Single-residue edits to a nanobody designed against AriR

The target is the two-component-system connector protein AriR from Gammaproteobacteria: MHQQPDIYARLQDTALSDYFRNAGDKLVDESAVMSLAINSILQSEGHLNNKAIILWLIQALETTDDVVTADVIRKTLEIVVGYTMDDI

The starting nanobody, numbered sequentially rather than by an antibody scheme, is: QLQLVESGGGLVQAGGSLRLSCTASGSAKIMGWFRQGPGKEREFVASILVKFGLTYYVDSVKGRFTISRDNAKNTLYLQMNSLKSEDTAVYYCAAGTEYDPVEFDHWGKGTRVTVSS

In silico complex, binder last:
């Protein structure tokens, strides 16, 4: 029943994908931001990888005025960076 | 289950404006607008992450279209300004009800927008 394809299936970094899949309710907000990032990248450019997600999150963080939203984006960014060796 | 009903489509002259509405019968986590022009594949236009109001637009509509949401009315809007003939399409409201990364899996029937020169 839970074996439906998900948005994380398009991400080639399986460790990162599994981290979000296994987070349960601990990363609800970060998963929402991640879902928007992945959807946005796929709809616009089609090259989904950890670097594209990082760049998307940096741009989103730079254009976000709300402190609570910025914190969620920053936490999401830290997770993706942690799975991306020698990050930007 | 989740029902999405679009309205506000019509005939408008190039350079004009039109506002689309989409009323949802229940909760959505991600909402967006897609469009399908004559003889073309359906394409993404804009999306909004409901909880945070975080928006994203395809480059071809940036600066002309604004996605927004009235949470109290459970209604999604698309304000379309500076319309071009290339914007002629059936516009679809779409939604996802889970943060589990199932994409937009609920769709409205669409509302037709015709931009004449």
């Amino acid at each position: 029943m839970h074996q439906q394809p998900d948005i994380y299936a398009r991400l080639q970094d399986t460790a990162l994908s599994d981290y979000f899949r296994n987070a349960g309710d601990k990363l609800v907000d970060e998963s929402a931001v991640m879902s928007l990032a992945i959807n946005s990248i796929l709809q616009s450019e089609g090259h989904l990888n950890n670097k594209a997600i990082i760049l998307w999150l940096i741009q989103a963080l730079e254009t976000t005025d709300d402190v609570v939203t910025a914190d969620v984006i920053r936490k999401t960014l830290e997770i993706v960076v942690g799975y991306t060796m020698d990050d930007i | 289950q989740l029902q999405l009903v679009e309205s506000g489509g019509g005939l408008v002259q190039a350079g004009g404006s039109l506002r689309l509405s989409c009323t949802a019968s229940g909760s959505a986590k991600i909402m967006g607008w897609f469009r399908q022009g004559p003889g073309k594949e359906r394409e993404f236009v804009a999306s909004i992450l409901v909880k945070f109001g975080l928006t994203y637009y395809v480059d071809s509509v940036k600066g002309r279209f604004t996605i927004s949401r009235d949470n109290a009315k459970n209604t999604l809007y698309l304000q379309m300004n500076s319309l071009k003939s290339e914007d002629t399409a059936v516009y679809y409201c779409a939604a996802g009800t889970e943060y589990d990364p199932v994409e937009f899996d609920h769709w409205g029937k669409g509302t037709r927008v015709t931009v004449s020169s």

All structures and outcomes here are computed predictions, and none is measured in an assay.

The first variant makes the edit L49R in the starting design, which serves as the initial reference. Binder L49, in CDR2, rests against target A32 and V33. Carrying L49R, the binder is predicted to bind much like the reference, which is kept. The pose differs, however, with R49 touching target V68 and forming a salt bridge with D66, so the result does not show that arginine suits the original site.

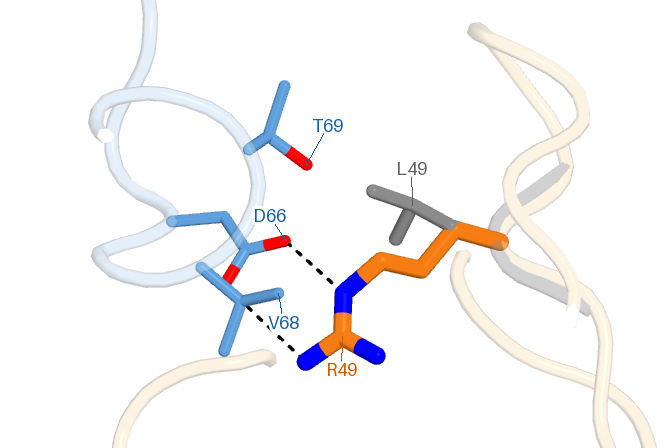
Close-up of L49R with the old binder laid onto the new pose, showing the old side chain in gray, the new one in orange, and target D66, V68 and T69 in blue. These views use one predicted model apiece and draw its polar contacts as dashes; a bond that most other predictions lack is treated as absent in the text.

L54F enlarges a CDR2 leucine that lies against target L36 and W56. Calculations indicate that the edit disfavors complex formation. The variant cannot be placed reliably on the target, but a rigid ring may fit this hydrophobic patch less well than leucine.

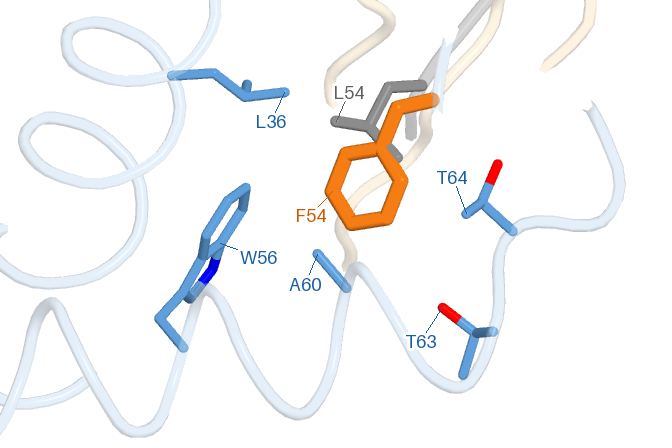
L54F beside target L36, W56, A60, T63 and T64.

G53R adds a long, charged side chain at a CDR2 position with no consistent target contact. In the model, the edit seems inconsequential for binding, and it is not kept. R53 finds no regular partner either, which probably explains the tolerance.

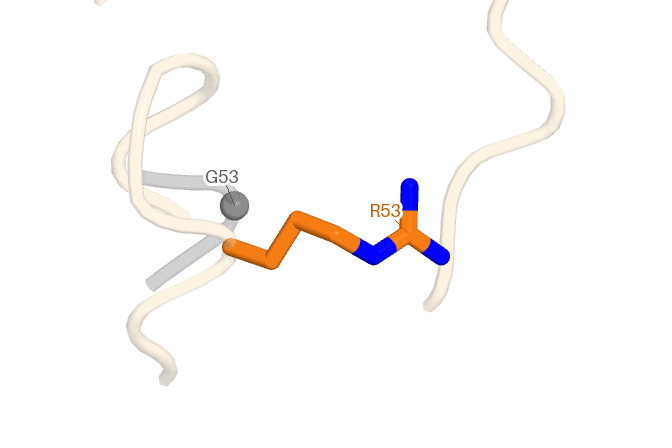
G53R, with no target residue near enough to be drawn.

Y56R replaces a tyrosine just past CDR2 that touches target S40. The variant is expected to bind less tightly than the reference. Its pose is uncertain; a flexible, charged chain may be a poor substitute for the flat ring against the target helix.

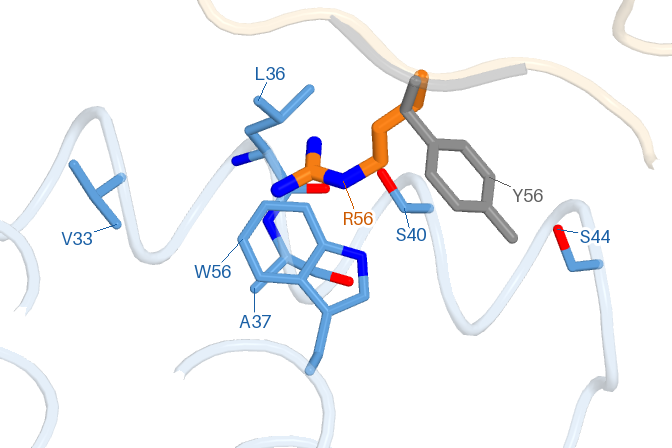
Y56R laid onto the earlier design's pose, with target L36, S40, S44 and W56.

F52Y adds a hydroxyl to the CDR2 ring that contacts target D29, T69 and V72. With this edit, the binder is predicted to bind worse than the reference. No dependable complex emerges. The hydroxyl might crowd the site or lose its water without gaining a hydrogen bond.

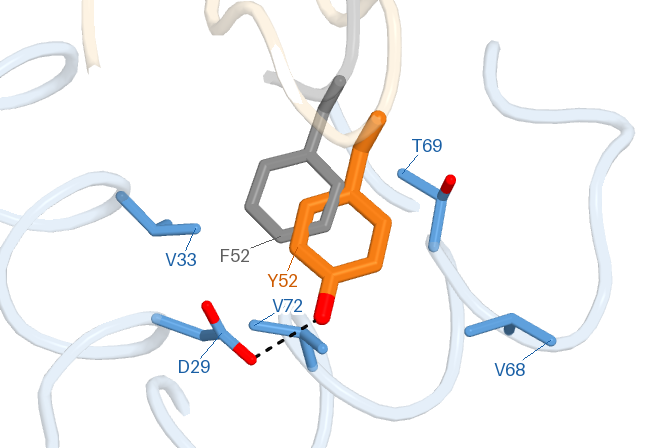
F52Y among target D29, V33, T69 and V72.

Y56H puts a smaller, more polar ring at the binder position next to target S40. By calculation, the edit makes complex formation less favorable. The new contacts are unresolved, but histidine plausibly offers too little nonpolar surface here.

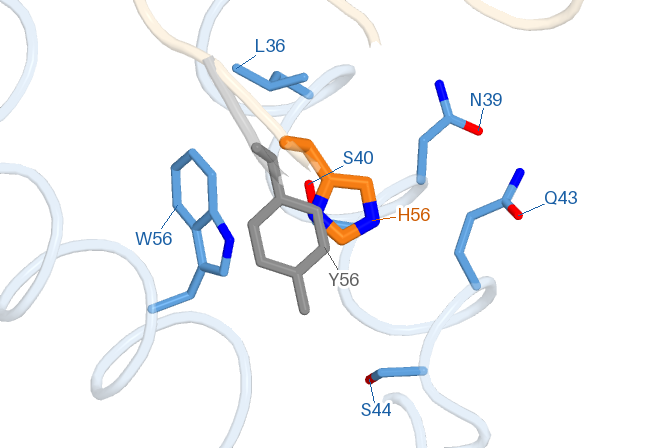
Y56H near target S40, Q43, S44 and W56.

K51L replaces the CDR2 lysine that forms a salt bridge with target D29. Modelled in the reference, the edit appears unfavorable to binding. Although the pose is unsettled, leucine cannot pair with a carboxylate, making the lost charge a likely cause.

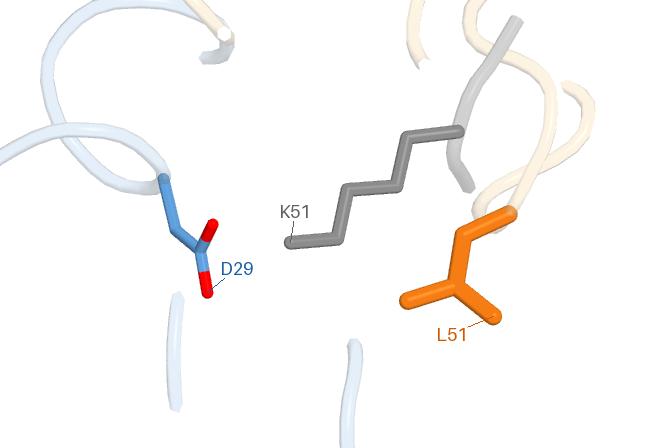
K51L next to target D29.

F52N exchanges the binder ring lying on target D29, T69 and V72 for a small amide. According to the prediction, this variant should hold the target less tightly than the reference. It has no well-defined placement. Together with F52Y, it suggests a need for nonpolar bulk at this position.

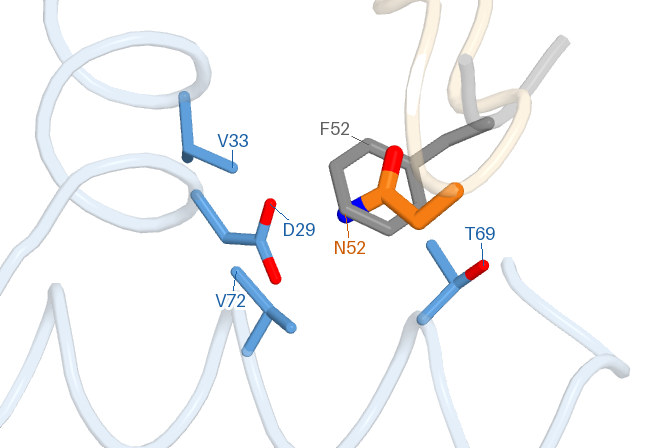
F52N with target D29, V33, T69 and V72.

L49I swaps the binder leucine touching target A32 and V33 for its isomer. Carrying L49I, the binder has weaker predicted binding than the reference. The model settles on no clear arrangement. Since size and hydrophobicity hardly change, branching next to the backbone may be the difficulty.

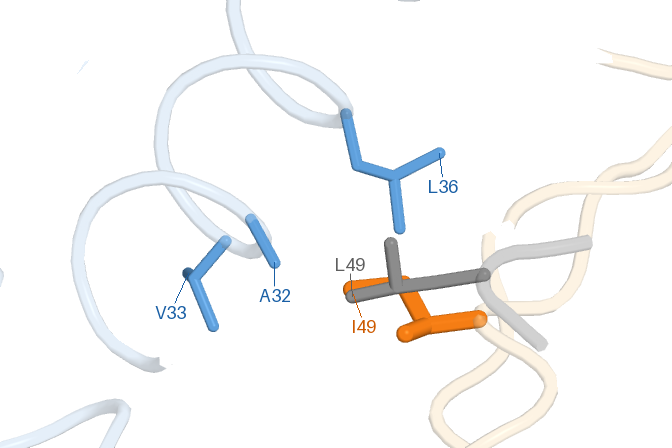
L49I beside target A32, V33 and L36.

Y56F removes the hydroxyl from the binder tyrosine that meets target S40. Calculations indicate that the edit favors complex formation, and this variant becomes the reference. F56 keeps the S40 contact and also reaches target S44 and W56. Given the arginine and histidine results, the site appears to prefer a fully nonpolar ring, which can settle beside the tryptophan.

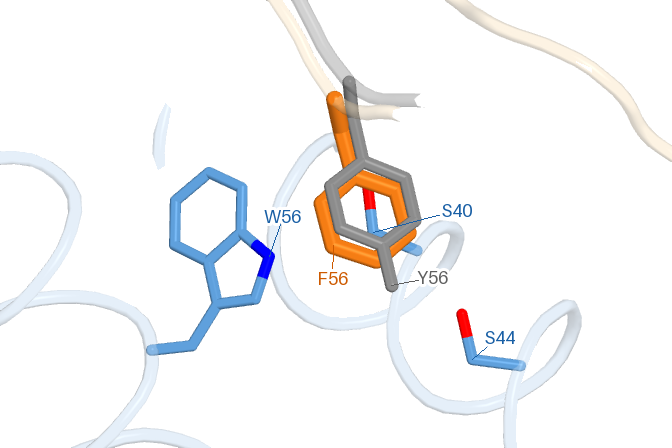
Y56F with target S40, S44 and W56.

L49V, made with Y56F in place, shortens the binder side chain facing target A32 and V33. The edit seems strongly unfavorable to binding in the model. No trustworthy pose is obtained. Valine shares isoleucine's early branch and has less reach, so it may fill the site poorly.

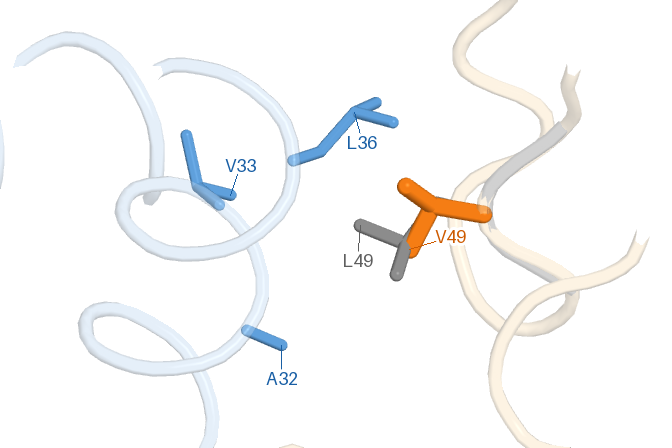
L49V laid onto the earlier design's pose, with target A32, V33 and L36.

P101R replaces a CDR3 proline that only grazes target P5, D6 and I7 in the reference. The variant is expected to bind far more tightly and becomes the new reference. R101 itself just brushes target P5 and I7. Elsewhere, binder D100 gains a hydrogen bond between its backbone and that of target I7, and binder I30 and Y99 gain contact with target S35 as binder V102 loses it. The benefit may therefore come from releasing proline's constraint on the loop more than from arginine itself.

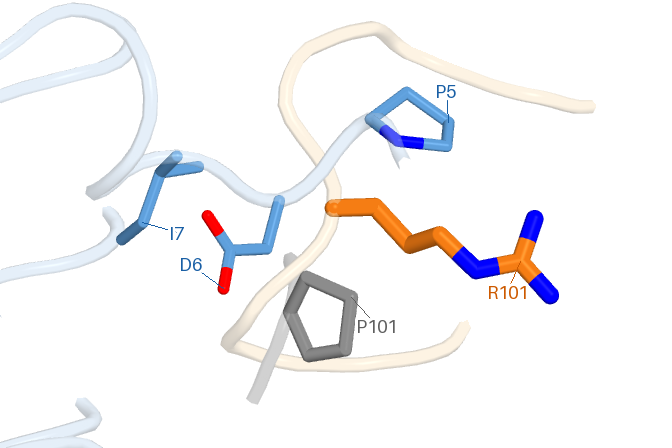
P101R near target P5, D6 and I7.

G96L adds a side chain near the start of CDR3, where glycine makes no lasting target contact. Carrying G96L, the binder is predicted to bind better, and the edit joins Y56F and P101R in the reference. L96 makes only slight contact with target S35 and N39, while binder D100 comes up against the like-charged target D6. These contacts do not readily explain the gain, though leucine might steady the loop.

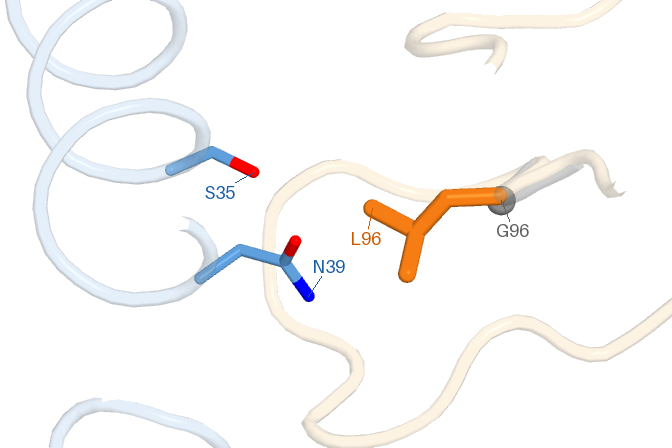
G96L with target S35 and N39.

L54Y replaces the binder leucine now nestled against target L36, W56 and I73. Calculations indicate that the edit greatly disfavors complex formation. Y54 retains target L36 and W56, reaches A60 and hydrogen-bonds to T63, but loses I73; binder Y99 also gains contact with target S31. As with L54F, an aromatic ring seems to fit poorly, and the new hydrogen bond apparently does not compensate.

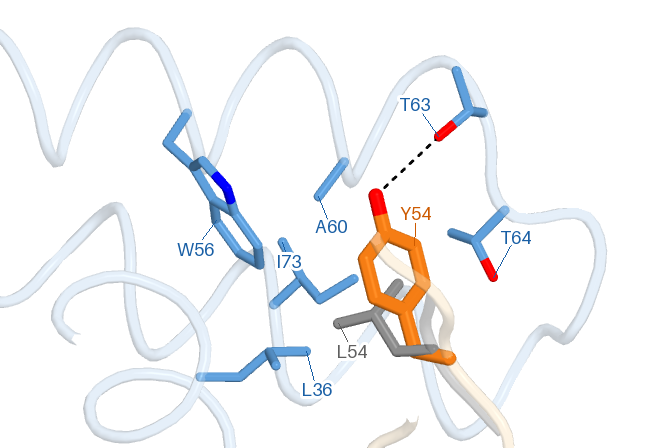
L54Y among target L36, W56, A60, T63 and I73.

D100I removes a CDR3 negative charge that lies against target D6, at the residue whose backbone bonds to target I7. The edit seems to matter little for predicted binding and is not carried forward. I100 keeps the backbone bond and touches target D6 and Y8. Relieving the like-charge pairing brings no clear gain, suggesting that the backbone matters more here than the side chain.

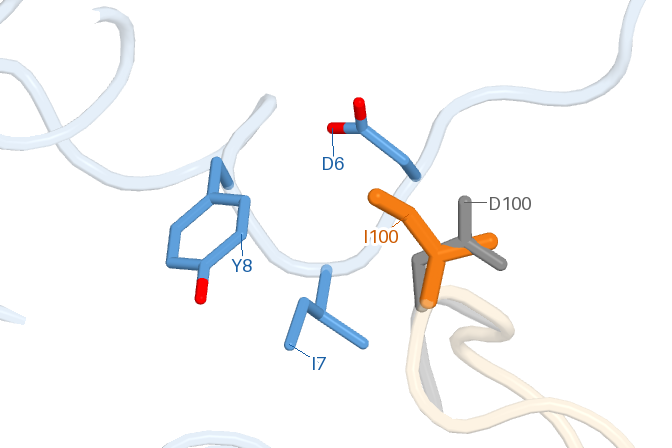
D100I beside target D6, I7 and Y8.

L49M puts an unbranched chain in place of the binder leucine now contacting target A32, V33 and L36. The variant is predicted to bind far less tightly than the reference. M49 keeps those partners, but other contacts shift: binder F52 gains target V33, binder L54 trades target W56 for T69, and binder I30 loses target S35. Leucine's exact shape may be what seats the surrounding residues in this pose.

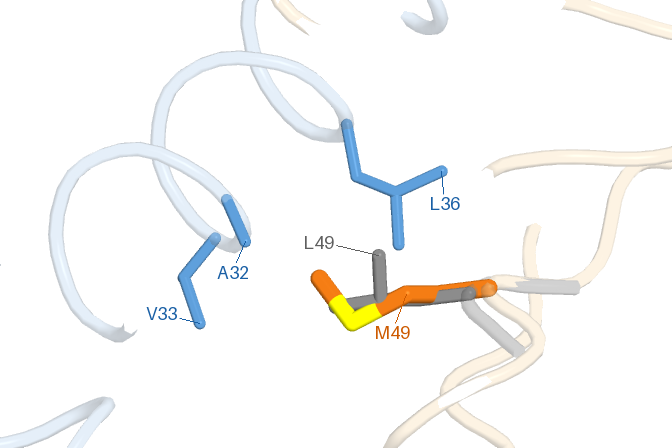
L49M with target A32, V33 and L36.

Y99E replaces a CDR3 tyrosine that touches target A32 and S35 and makes a backbone hydrogen bond to the latter. With Y99E, the binder is computed to bind about as well as the reference, which stays unchanged. E99 preserves these interactions, so the ring appears dispensable. Nearby, binder D100 and V102 lose contact with target D6, and V102 meets target L42.

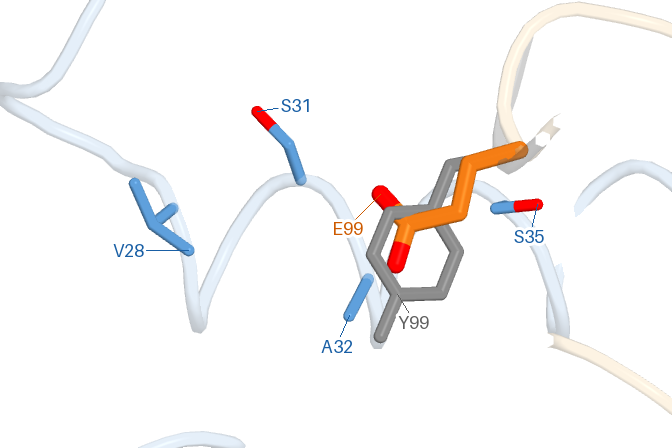
Y99E near target V28, S31, A32 and S35.

I30F enlarges a CDR1 residue that sits against target S35 and L36. By calculation, the edit makes complex formation much less favorable. F30 touches the same residues, and binder V102 loses contact with target D6. That small change hardly accounts for so large an effect, although the ring may be too bulky for the space.

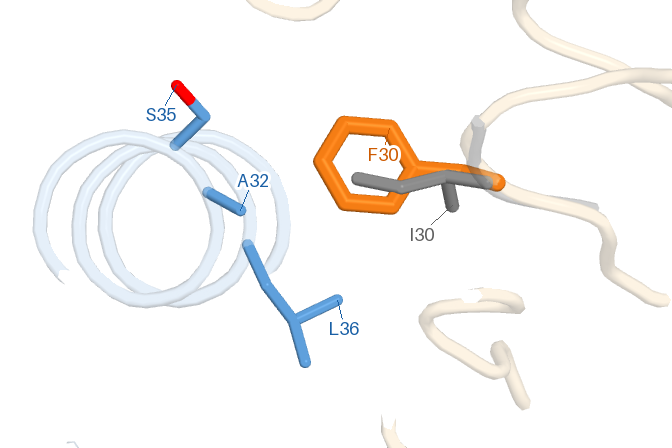
I30F beside target A32, S35 and L36.

I30L moves the branch of the same binder side chain, next to target S35 and L36, without changing its size. The variant is expected to bind about as tightly as the reference and is not adopted. L30 keeps both contacts and adds target N39, consistent with a site that accepts either medium-sized aliphatic residue.

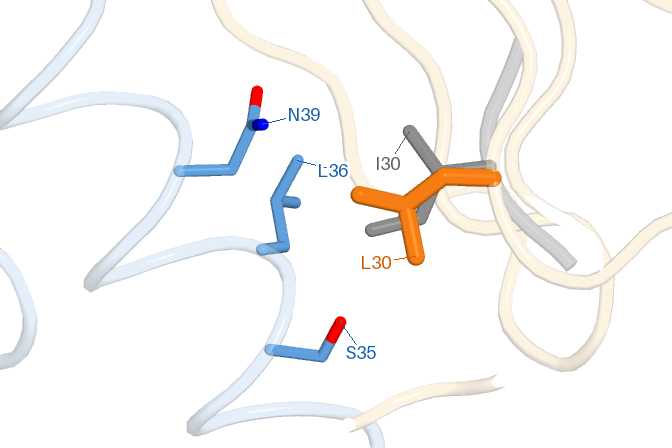
I30L with target S35, L36 and N39.

The best design overall carries Y56F, G96L and P101R. It has a confidently modelled interface and is predicted to bind far better than the starting nanobody. Its sequence is: QLQLVESGGGLVQAGGSLRLSCTASGSAKIMGWFRQGPGKEREFVASILVKFGLTFYVDSVKGRFTISRDNAKNTLYLQMNSLKSEDTAVYYCAALTEYDRVEFDHWGKGTRVTVSS

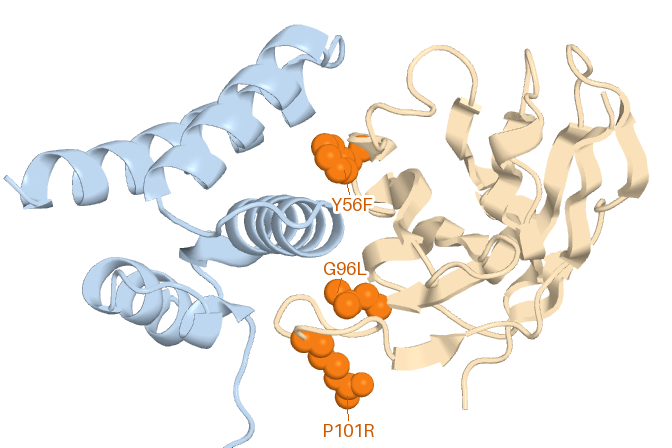
The whole final complex, with the target in pale blue, the binder in pale orange and the side chains that differ from the start as orange spheres.

The predictions favor a binder that meets AriR's helices with closely fitted nonpolar side chains, chiefly in and around CDR2. They prefer leucine at binder position 49 against target A32, V33 and L36, leucine at 54 against target L36, W56 and I73, phenylalanine at 52 against target D29, T69 and V72, and phenylalanine at 56 against target S40 and W56. Binder K51 supplies the charge partner for target D29, and isoleucine or leucine at binder position 30 covers target S35 and L36. Binder F34 and F44 touch target Q43, and binder F104 touches target N39, but these positions are untested.

In CDR3, the predictions favor leucine over glycine at 96 and arginine over proline at 101, along with backbone hydrogen bonds from positions 99 and 100 to target S35 and I7; the side chains at those two positions appear less important. They argue against aromatic rings at binder positions 30 and 54, polar groups at 52 and 56, loss of the positive charge at 51, and even conservative hydrophobic replacements for L49.